# Nanobody substitutions against a MoaD/ThiS family protein

The target was a MoaD/ThiS family protein from a Candidatus Bathyarchaeota archaeon.

Target sequence: MGVVRVHFKADYALAFGEKYELKIGGRATLREVFERLCQELGKKFKLGVYDPEKRQLMGVVVKIGLNSKKAVEDLDVLVDDDDDIVIFPMDLGG

Starting nanobody, numbered sequentially along the chain: QVQLQESGGGLVQAGGSLRLSCAASGTIDDDDPYGWYRQAPGKEREFVATIRENGYRYYADSVKGRFTISRDNAKNTVYLQMNSLKPEDTAVYYCAVLEFLGSNRRSFYSYWGQGTQVTVSS

Predicted starting complex, target first:
Amino acid sequence: MGVVRVHFKADYALAFGEKYELKIGGRATLREVFERLCQELGKKFKLGVYDPEKRQLMGVVVKIGLNSKKAVEDLDVLVDDDDDIVIFPMDLGG
Amino acid sequence: QVQLQESGGGLVQAGGSLRLSCAASGTIDDDDPYGWYRQAPGKEREFVATIRENGYRYYADSVKGRFTISRDNAKNTVYLQMNSLKPEDTAVYYCAVLEFLGSNRRSFYSYWGQGTQVTVSS
Repeated sequence: MGVVRVHFKADYALAFGEKYELKIGGRATLREVFERLCQELGKKFKLGVYDPEKRQLMGVVVKIGLNSKKAVEDLDVLVDDDDDIVIFPMDLGG
Repeated sequence: QVQLQESGGGLVQAGGSLRLSCAASGTIDDDDPYGWYRQAPGKEREFVATIRENGYRYYADSVKGRFTISRDNAKNTVYLQMNSLKPEDTAVYYCAVLEFLGSNRRSFYSYWGQGTQVTVSS
């Protein structure tokens, strides 16, 4: 039983806390992870991070891995147990 | 337009306690999360605690068990009770609120207080 760790950077920690653990039981697409987070974190996640009806990110940059320098553009990529997902507000720093 | 005013900072001995207050003025939505950040000299501003309208509270690991955040909606005030203070807690403490702006390019906007100094002597 493993978890994916979701990290909310900058002022998004006010809305969601710094870290949220999600049990996925192996692997899932990033989109499936975000749909689960919509259900668990509710309205502000849907409006501020991922809109499940539009199926798109809402003003954030997403990276997989704590040290990754590459923003994710394809939400159908796979995420495994013990991966870290890092979410930044797009206007970070200015 | 929201304005935030912190109070309750000061000098305290290690092991002591302080209670910070953050009074909010202007148009306030009870759904907006409030919280505290802190910044020590020469360090990046770091998250301390948040409280949401549904009562959910979250703490940074470094303060968990020692700090308690609470909210009085009738007074539009958020509190940070700080117990078992350590010299490492010395910082300027900032109150912040995250306002939802809608579905344009920026979904949230943060407002910040001016800060209140907390100094913990050993």

Every structure and outcome here was predicted by a model, and none was measured in an experiment.

## G to Y at position 35 and F to Y at position 100

We began with two nanobody substitutions: G35 in CDR1 grazed the target's L14, and F100 in CDR3 rested against its L47. With tyrosine at both, the design was much less likely to bind, by the model. It had no reliable placement. Position 35 may have lacked room for a ring, but the effects could not be separated, and the start remained the working design.

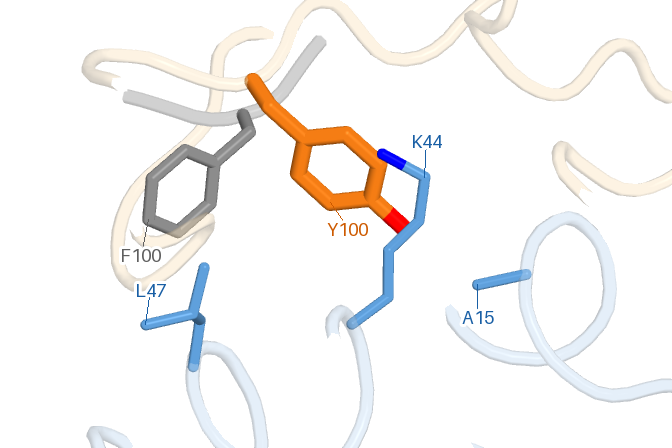
F to Y at position 100 on the earlier pose, near target A15, K44 and L47, with the old side chain gray, the new one orange and target residues blue. In every panel, a dashed line is a polar contact in that particular model; the discussion ignores those that don't recur across predictions.

## V to L at position 97

V97, in CDR3, only brushed the target's L14. The model found this design about as likely to bind as before. Leucine made the same glancing contact, so its extra carbon apparently added little, and valine stayed.

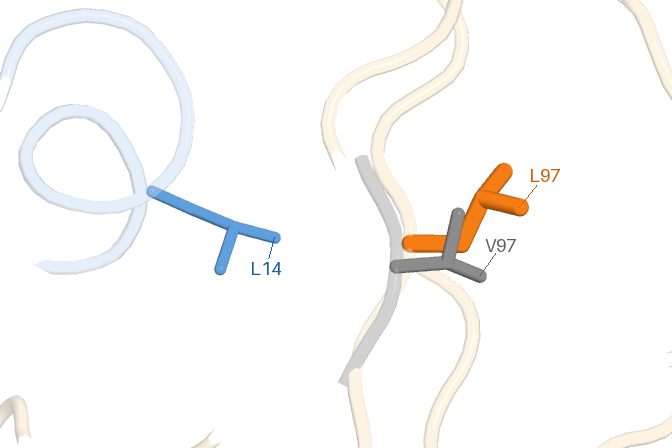
V to L at position 97, with target L14.

## T to K at position 50

In CDR2, T50 lay against the target's L14 and hydrogen-bonded to its backbone. Lysine made predicted binding far less likely, and no convincing complex emerged. Threonine offers both a methyl group and a hydroxyl at short reach, which a long, charged side chain probably could not replace. We kept T50.

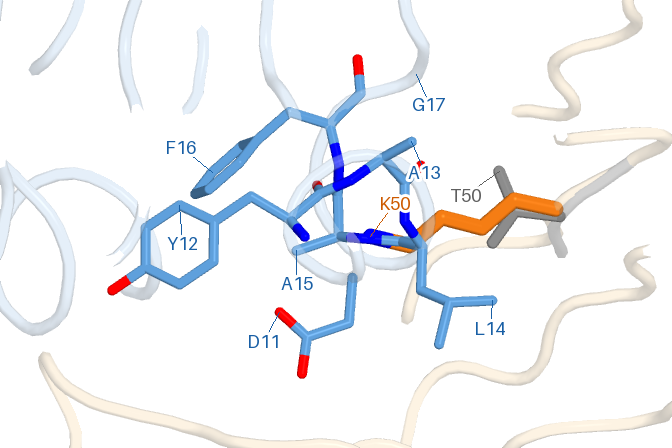
T to K at position 50 on the earlier pose, with target residues D11 through G17.

## F to P at position 100 and S to P at position 107

Both sites were in CDR3, where F100 touched the target's L47 and S107 its G48. This design was more likely to bind, by the model, and became the working design.

P100 barely reached L47, while P107 lay against both L47 and G48. The nanobody's E53 also gained a salt bridge to the target's K44. Proline restricts the backbone, so the pair may have held the loop in a useful shape, though this design alone could not divide the credit.

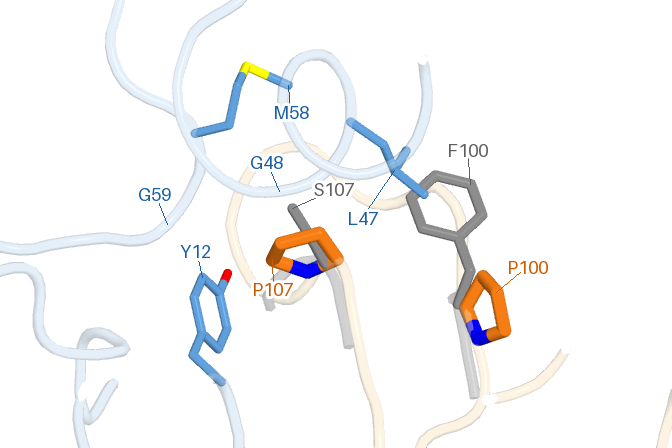
S to P at position 107 and F to P at position 100, with target Y12, L47, G48, M58 and G59.

## D to Y at position 31

D31, in CDR1, made only faint contact with the target's K44. The model judged the tyrosine design much less likely to bind, so aspartate stayed.

Y31 found no lasting partner. The nanobody's L101 picked up the target's K44 and L47, but E53 lost its salt bridge to K44. Removing a negative charge near that lysine may have unsettled this edge of the interface.

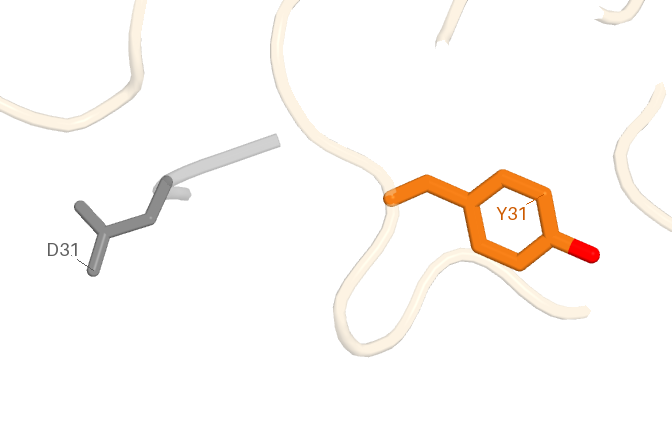
D to Y at position 31, with the old binder laid onto the new pose and no target residue close enough to draw.

## P to L at position 33 and Y to N at position 58

P33 in CDR1 nestled against the target's L14, A15 and K44. Y58 in CDR2 covered the target's G17 and E18 and hydrogen-bonded to the backbone of E18 and K19. Replacing both left the nanobody far less likely to bind in the prediction, without a dependable pose. Losing either the rigid proline or the broad aromatic ring could have been responsible, and neither substitution was kept.

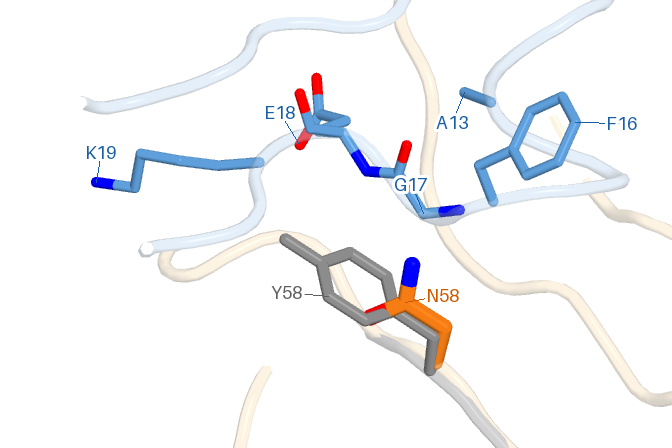
Y to N at position 58 on the earlier pose, with target A13, F16, G17, E18 and K19.

## T to W at position 50 and L to W at position 98

T50 touched the target's L14 and bonded to its backbone, while L98 in CDR3 met D11, L14 and A15 of the same helix. By the model, the double tryptophan was much less likely to bind. It could not be placed with confidence. Such large rings probably crowded the helix, although either might have been enough, and the working design stood.

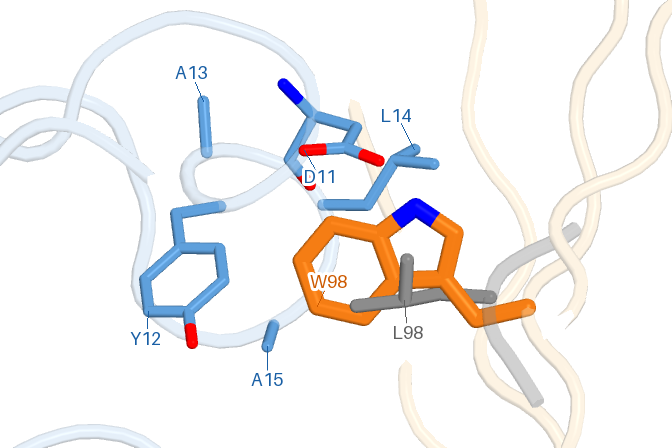
L to W at position 98 on the earlier pose, with target residues D11 through A15.

## R to A at position 52 and N to P at position 104

R52 in CDR2 leaned on the target's A15 and F16 and hydrogen-bonded to their backbone. N104 in CDR3 touched the target's M58 and shared a backbone hydrogen bond with its G59. The predicted likelihood of binding rose, and this became the working design.

A52 touched only A15, and P104 kept the bond to G59. The nanobody's Y37 gained a hydrogen bond to the target's L14 backbone, Y58 shifted from the target's E18 and K19 toward F16, and E53 traded its K44 salt bridge for close contact. A smaller residue at 52 may have let the surfaces settle, or proline may have steadied CDR3; neither was tested alone.

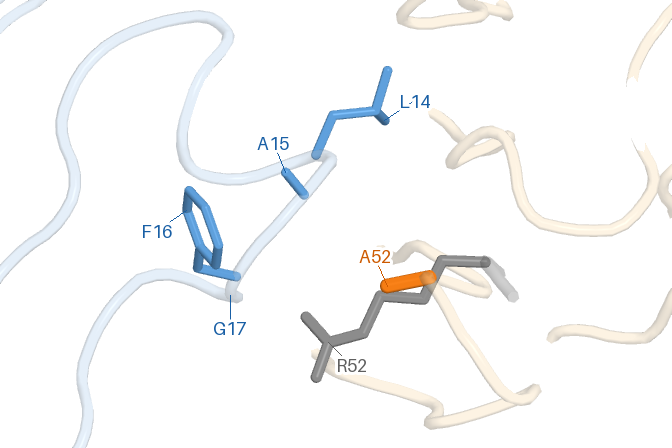
R to A at position 52, with target L14, A15, F16 and G17.

## P to S at position 107

This substitution restored the starting serine where P107 lay against the target's L47, G48 and G59. The design was far less likely to bind, by the model, and proline stayed.

Yet S107 hydrogen-bonded to the target's Y12 and to the backbone of G48 and M58. So new hydrogen bonds did not guarantee a better prediction. Proline's rigidity and nonpolar ring probably mattered more.

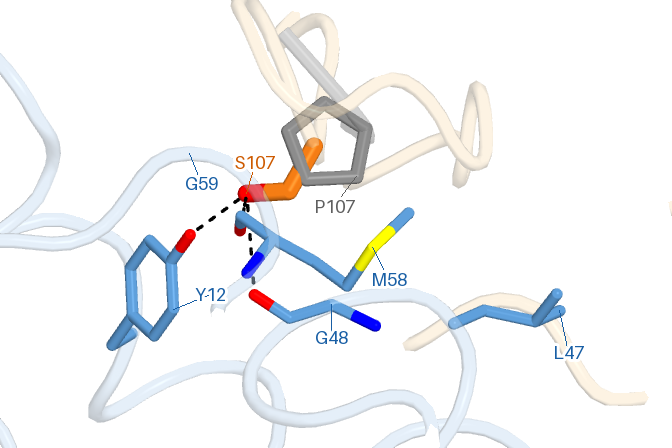
P to S at position 107, with target Y12, L47, G48, M58 and G59.

## Y to K at position 56

Y56, in CDR2, had no persistent contact with the target. With lysine there, the model rated the nanobody more likely to bind, and we carried it forward as the working design. K56 had no regular partner either, so the contacts did not explain the gain.

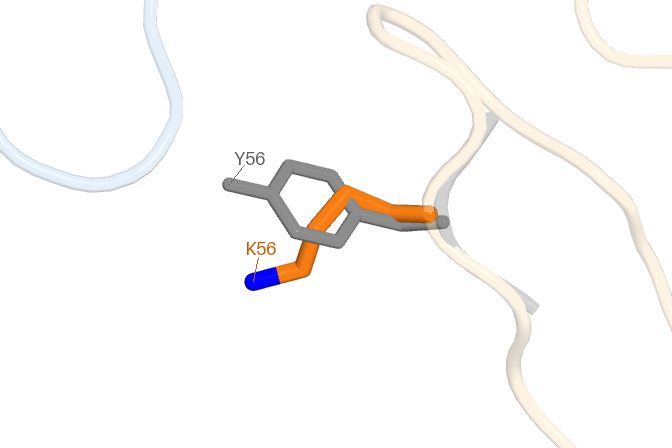
Y to K at position 56, with no target residue close enough to draw.

## T to R at position 50 and F to R at position 108

T50 still held the target's L14 and its backbone, and F108 in CDR3 sat among the target's Y12, K44 and G48. Two arginines made binding much less likely in the model, which found no trustworthy pose. The result echoed lysine at 50, though a positive charge at 108, beside the target's K44, may also have hurt. Both were discarded.

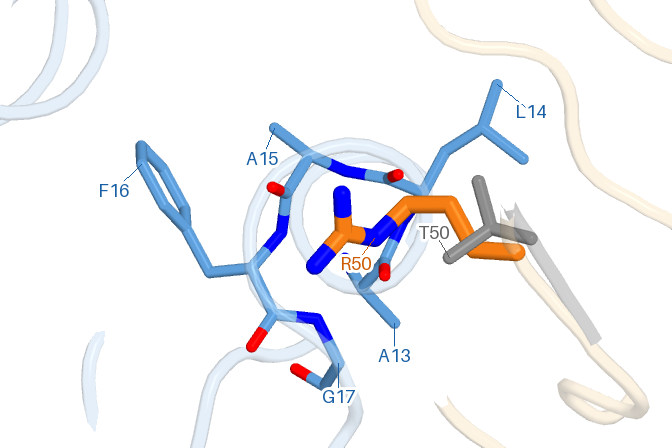
T to R at position 50 on the earlier pose, with target residues A13 through G17.

## E to I at position 53 and F to V at position 108

E53 in CDR2 lay along the target's K43 and K44 and hydrogen-bonded to their backbone, while F108 touched its Y12, K44 and G48. This design proved far less likely to bind, by the model, and its placement was uncertain. Isoleucine has no polar side chain and valine lacks a ring's reach, so either loss was a plausible cause. The working design was unchanged.

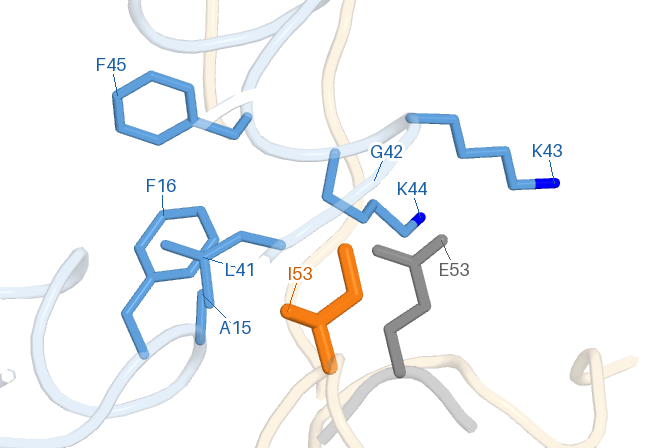
E to I at position 53, with target A15, F16 and L41 through F45.

## A to E at position 96 and P to S at position 104

A96, at the base of CDR3, just grazed the target's L14, and P104 shared a backbone hydrogen bond with its G59. The modelled chance of binding fell sharply, and no reliable complex formed. A charge near the greasy L14 could have been costly, as could a looser loop. We kept neither substitution.

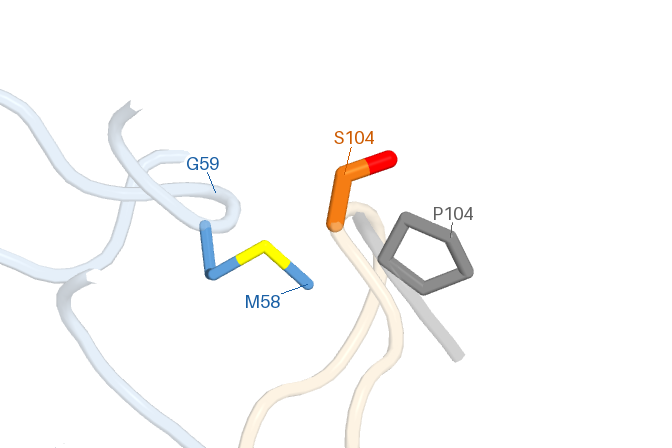
P to S at position 104, with target M58 and G59.

## G to D at position 35 and F to M at position 108

G35 sat at the fringe of the target's L14, and F108 rested on its Y12, K44 and G48. The model considered this pair much less likely to bind, with no settled pose, and it was dropped. Both designs that added a side chain at 35 had now fared badly, suggesting a tight space, but each carried a second substitution. Here, flexible methionine may also have been a poor stand-in for a flat ring.

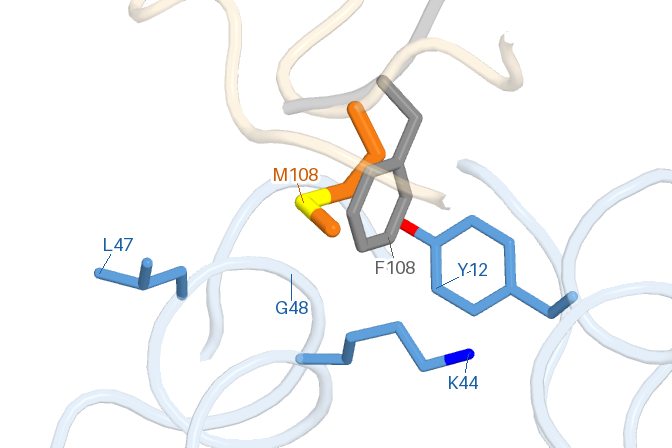
F to M at position 108, with target Y12, K44, L47 and G48.

## P to S at position 107, with K56 present

In the current working design, P107 touched the target's G48 and G59. Serine made it less likely to bind, by the model, though the drop was smaller than before.

S107 again bonded to the target's Y12 and the backbone of G48 and M58, while the nanobody's D31 and P33 lost their hold on the target's K44. Proline seemed to support the fit beyond its own contacts, and it stayed.

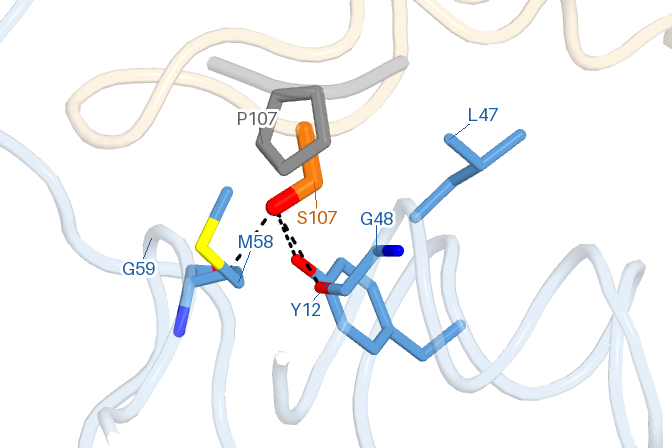
P to S at position 107, with target Y12, L47, G48, M58 and G59.

## F to W at position 108

F108 contacted the target's Y12, K44 and G48. The tryptophan design came out less likely to bind in the prediction, so phenylalanine remained.

W108 kept those partners and also reached the target's F16. However, the nanobody's D31 lost its hydrogen bond to the target's K44, and E53 lost its bond to the K43 backbone. The larger ring may have nudged that helix away, at a cost that a new salt bridge from the nanobody's D61 to the target's K19 did not repay.

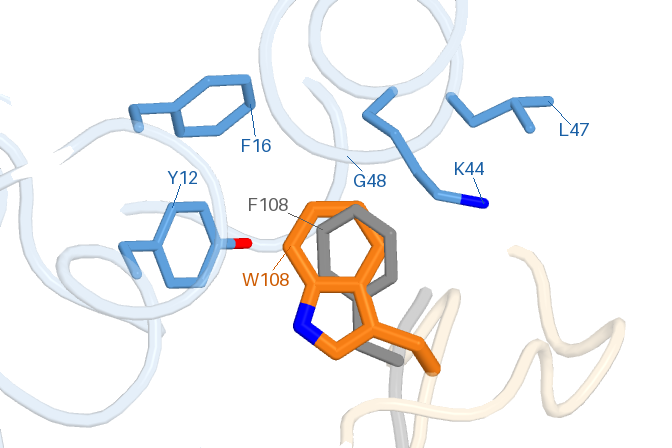
F to W at position 108, with target Y12, F16, K44, L47 and G48.

## The final design and what the target favored

The best design carried R to A at position 52, Y to K at position 56, F to P at position 100, N to P at position 104 and S to P at position 107. By the model, it was far more likely to bind than the start, with a confidently predicted interface.

Final sequence: QVQLQESGGGLVQAGGSLRLSCAASGTIDDDDPYGWYRQAPGKEREFVATIAENGKRYYADSVKGRFTISRDNAKNTVYLQMNSLKPEDTAVYYCAVLEPLGSPRRPFYSYWGQGTQVTVSS

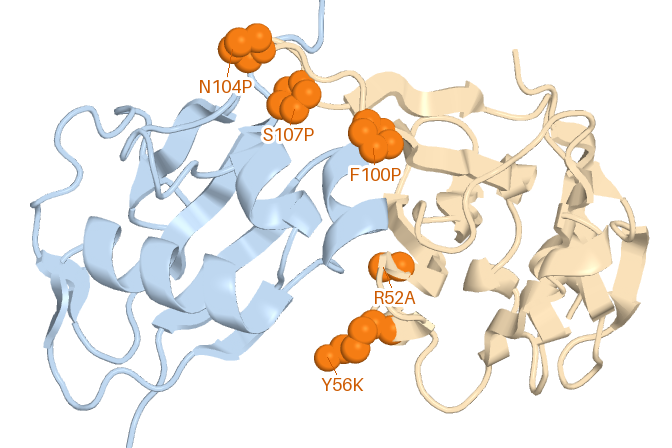
The final complex, with the target pale blue, the binder pale orange and side chains that differ from the start as orange spheres.

The predictions favored a close fit around the target's helix from D11 to F16. The nanobody's P33, F47, A52, Y58 and L98 supplied nonpolar surface there, while Y37, T50 and S110 supplied hydroxyls for hydrogen bonds. Position 50 appeared to need a short side chain, since every design with lysine, arginine or tryptophan there fared far worse.

Around the target's K43 and K44, the predictions favored keeping the nanobody's acidic D31, D32 and E53, with D32 providing the final salt bridge. In CDR3, they favored phenylalanine at 108 against the target's Y12, and proline at 107 against its G48 and G59. Prolines at 100 and 104 and alanine at 52 had support only in combination, while lysine at 56 helped for reasons unseen.

What the predictions advised against was added bulk or charge around the target's L14, tyrosine at 31, a larger ring at 108, and giving up proline at 107 for extra hydrogen bonds.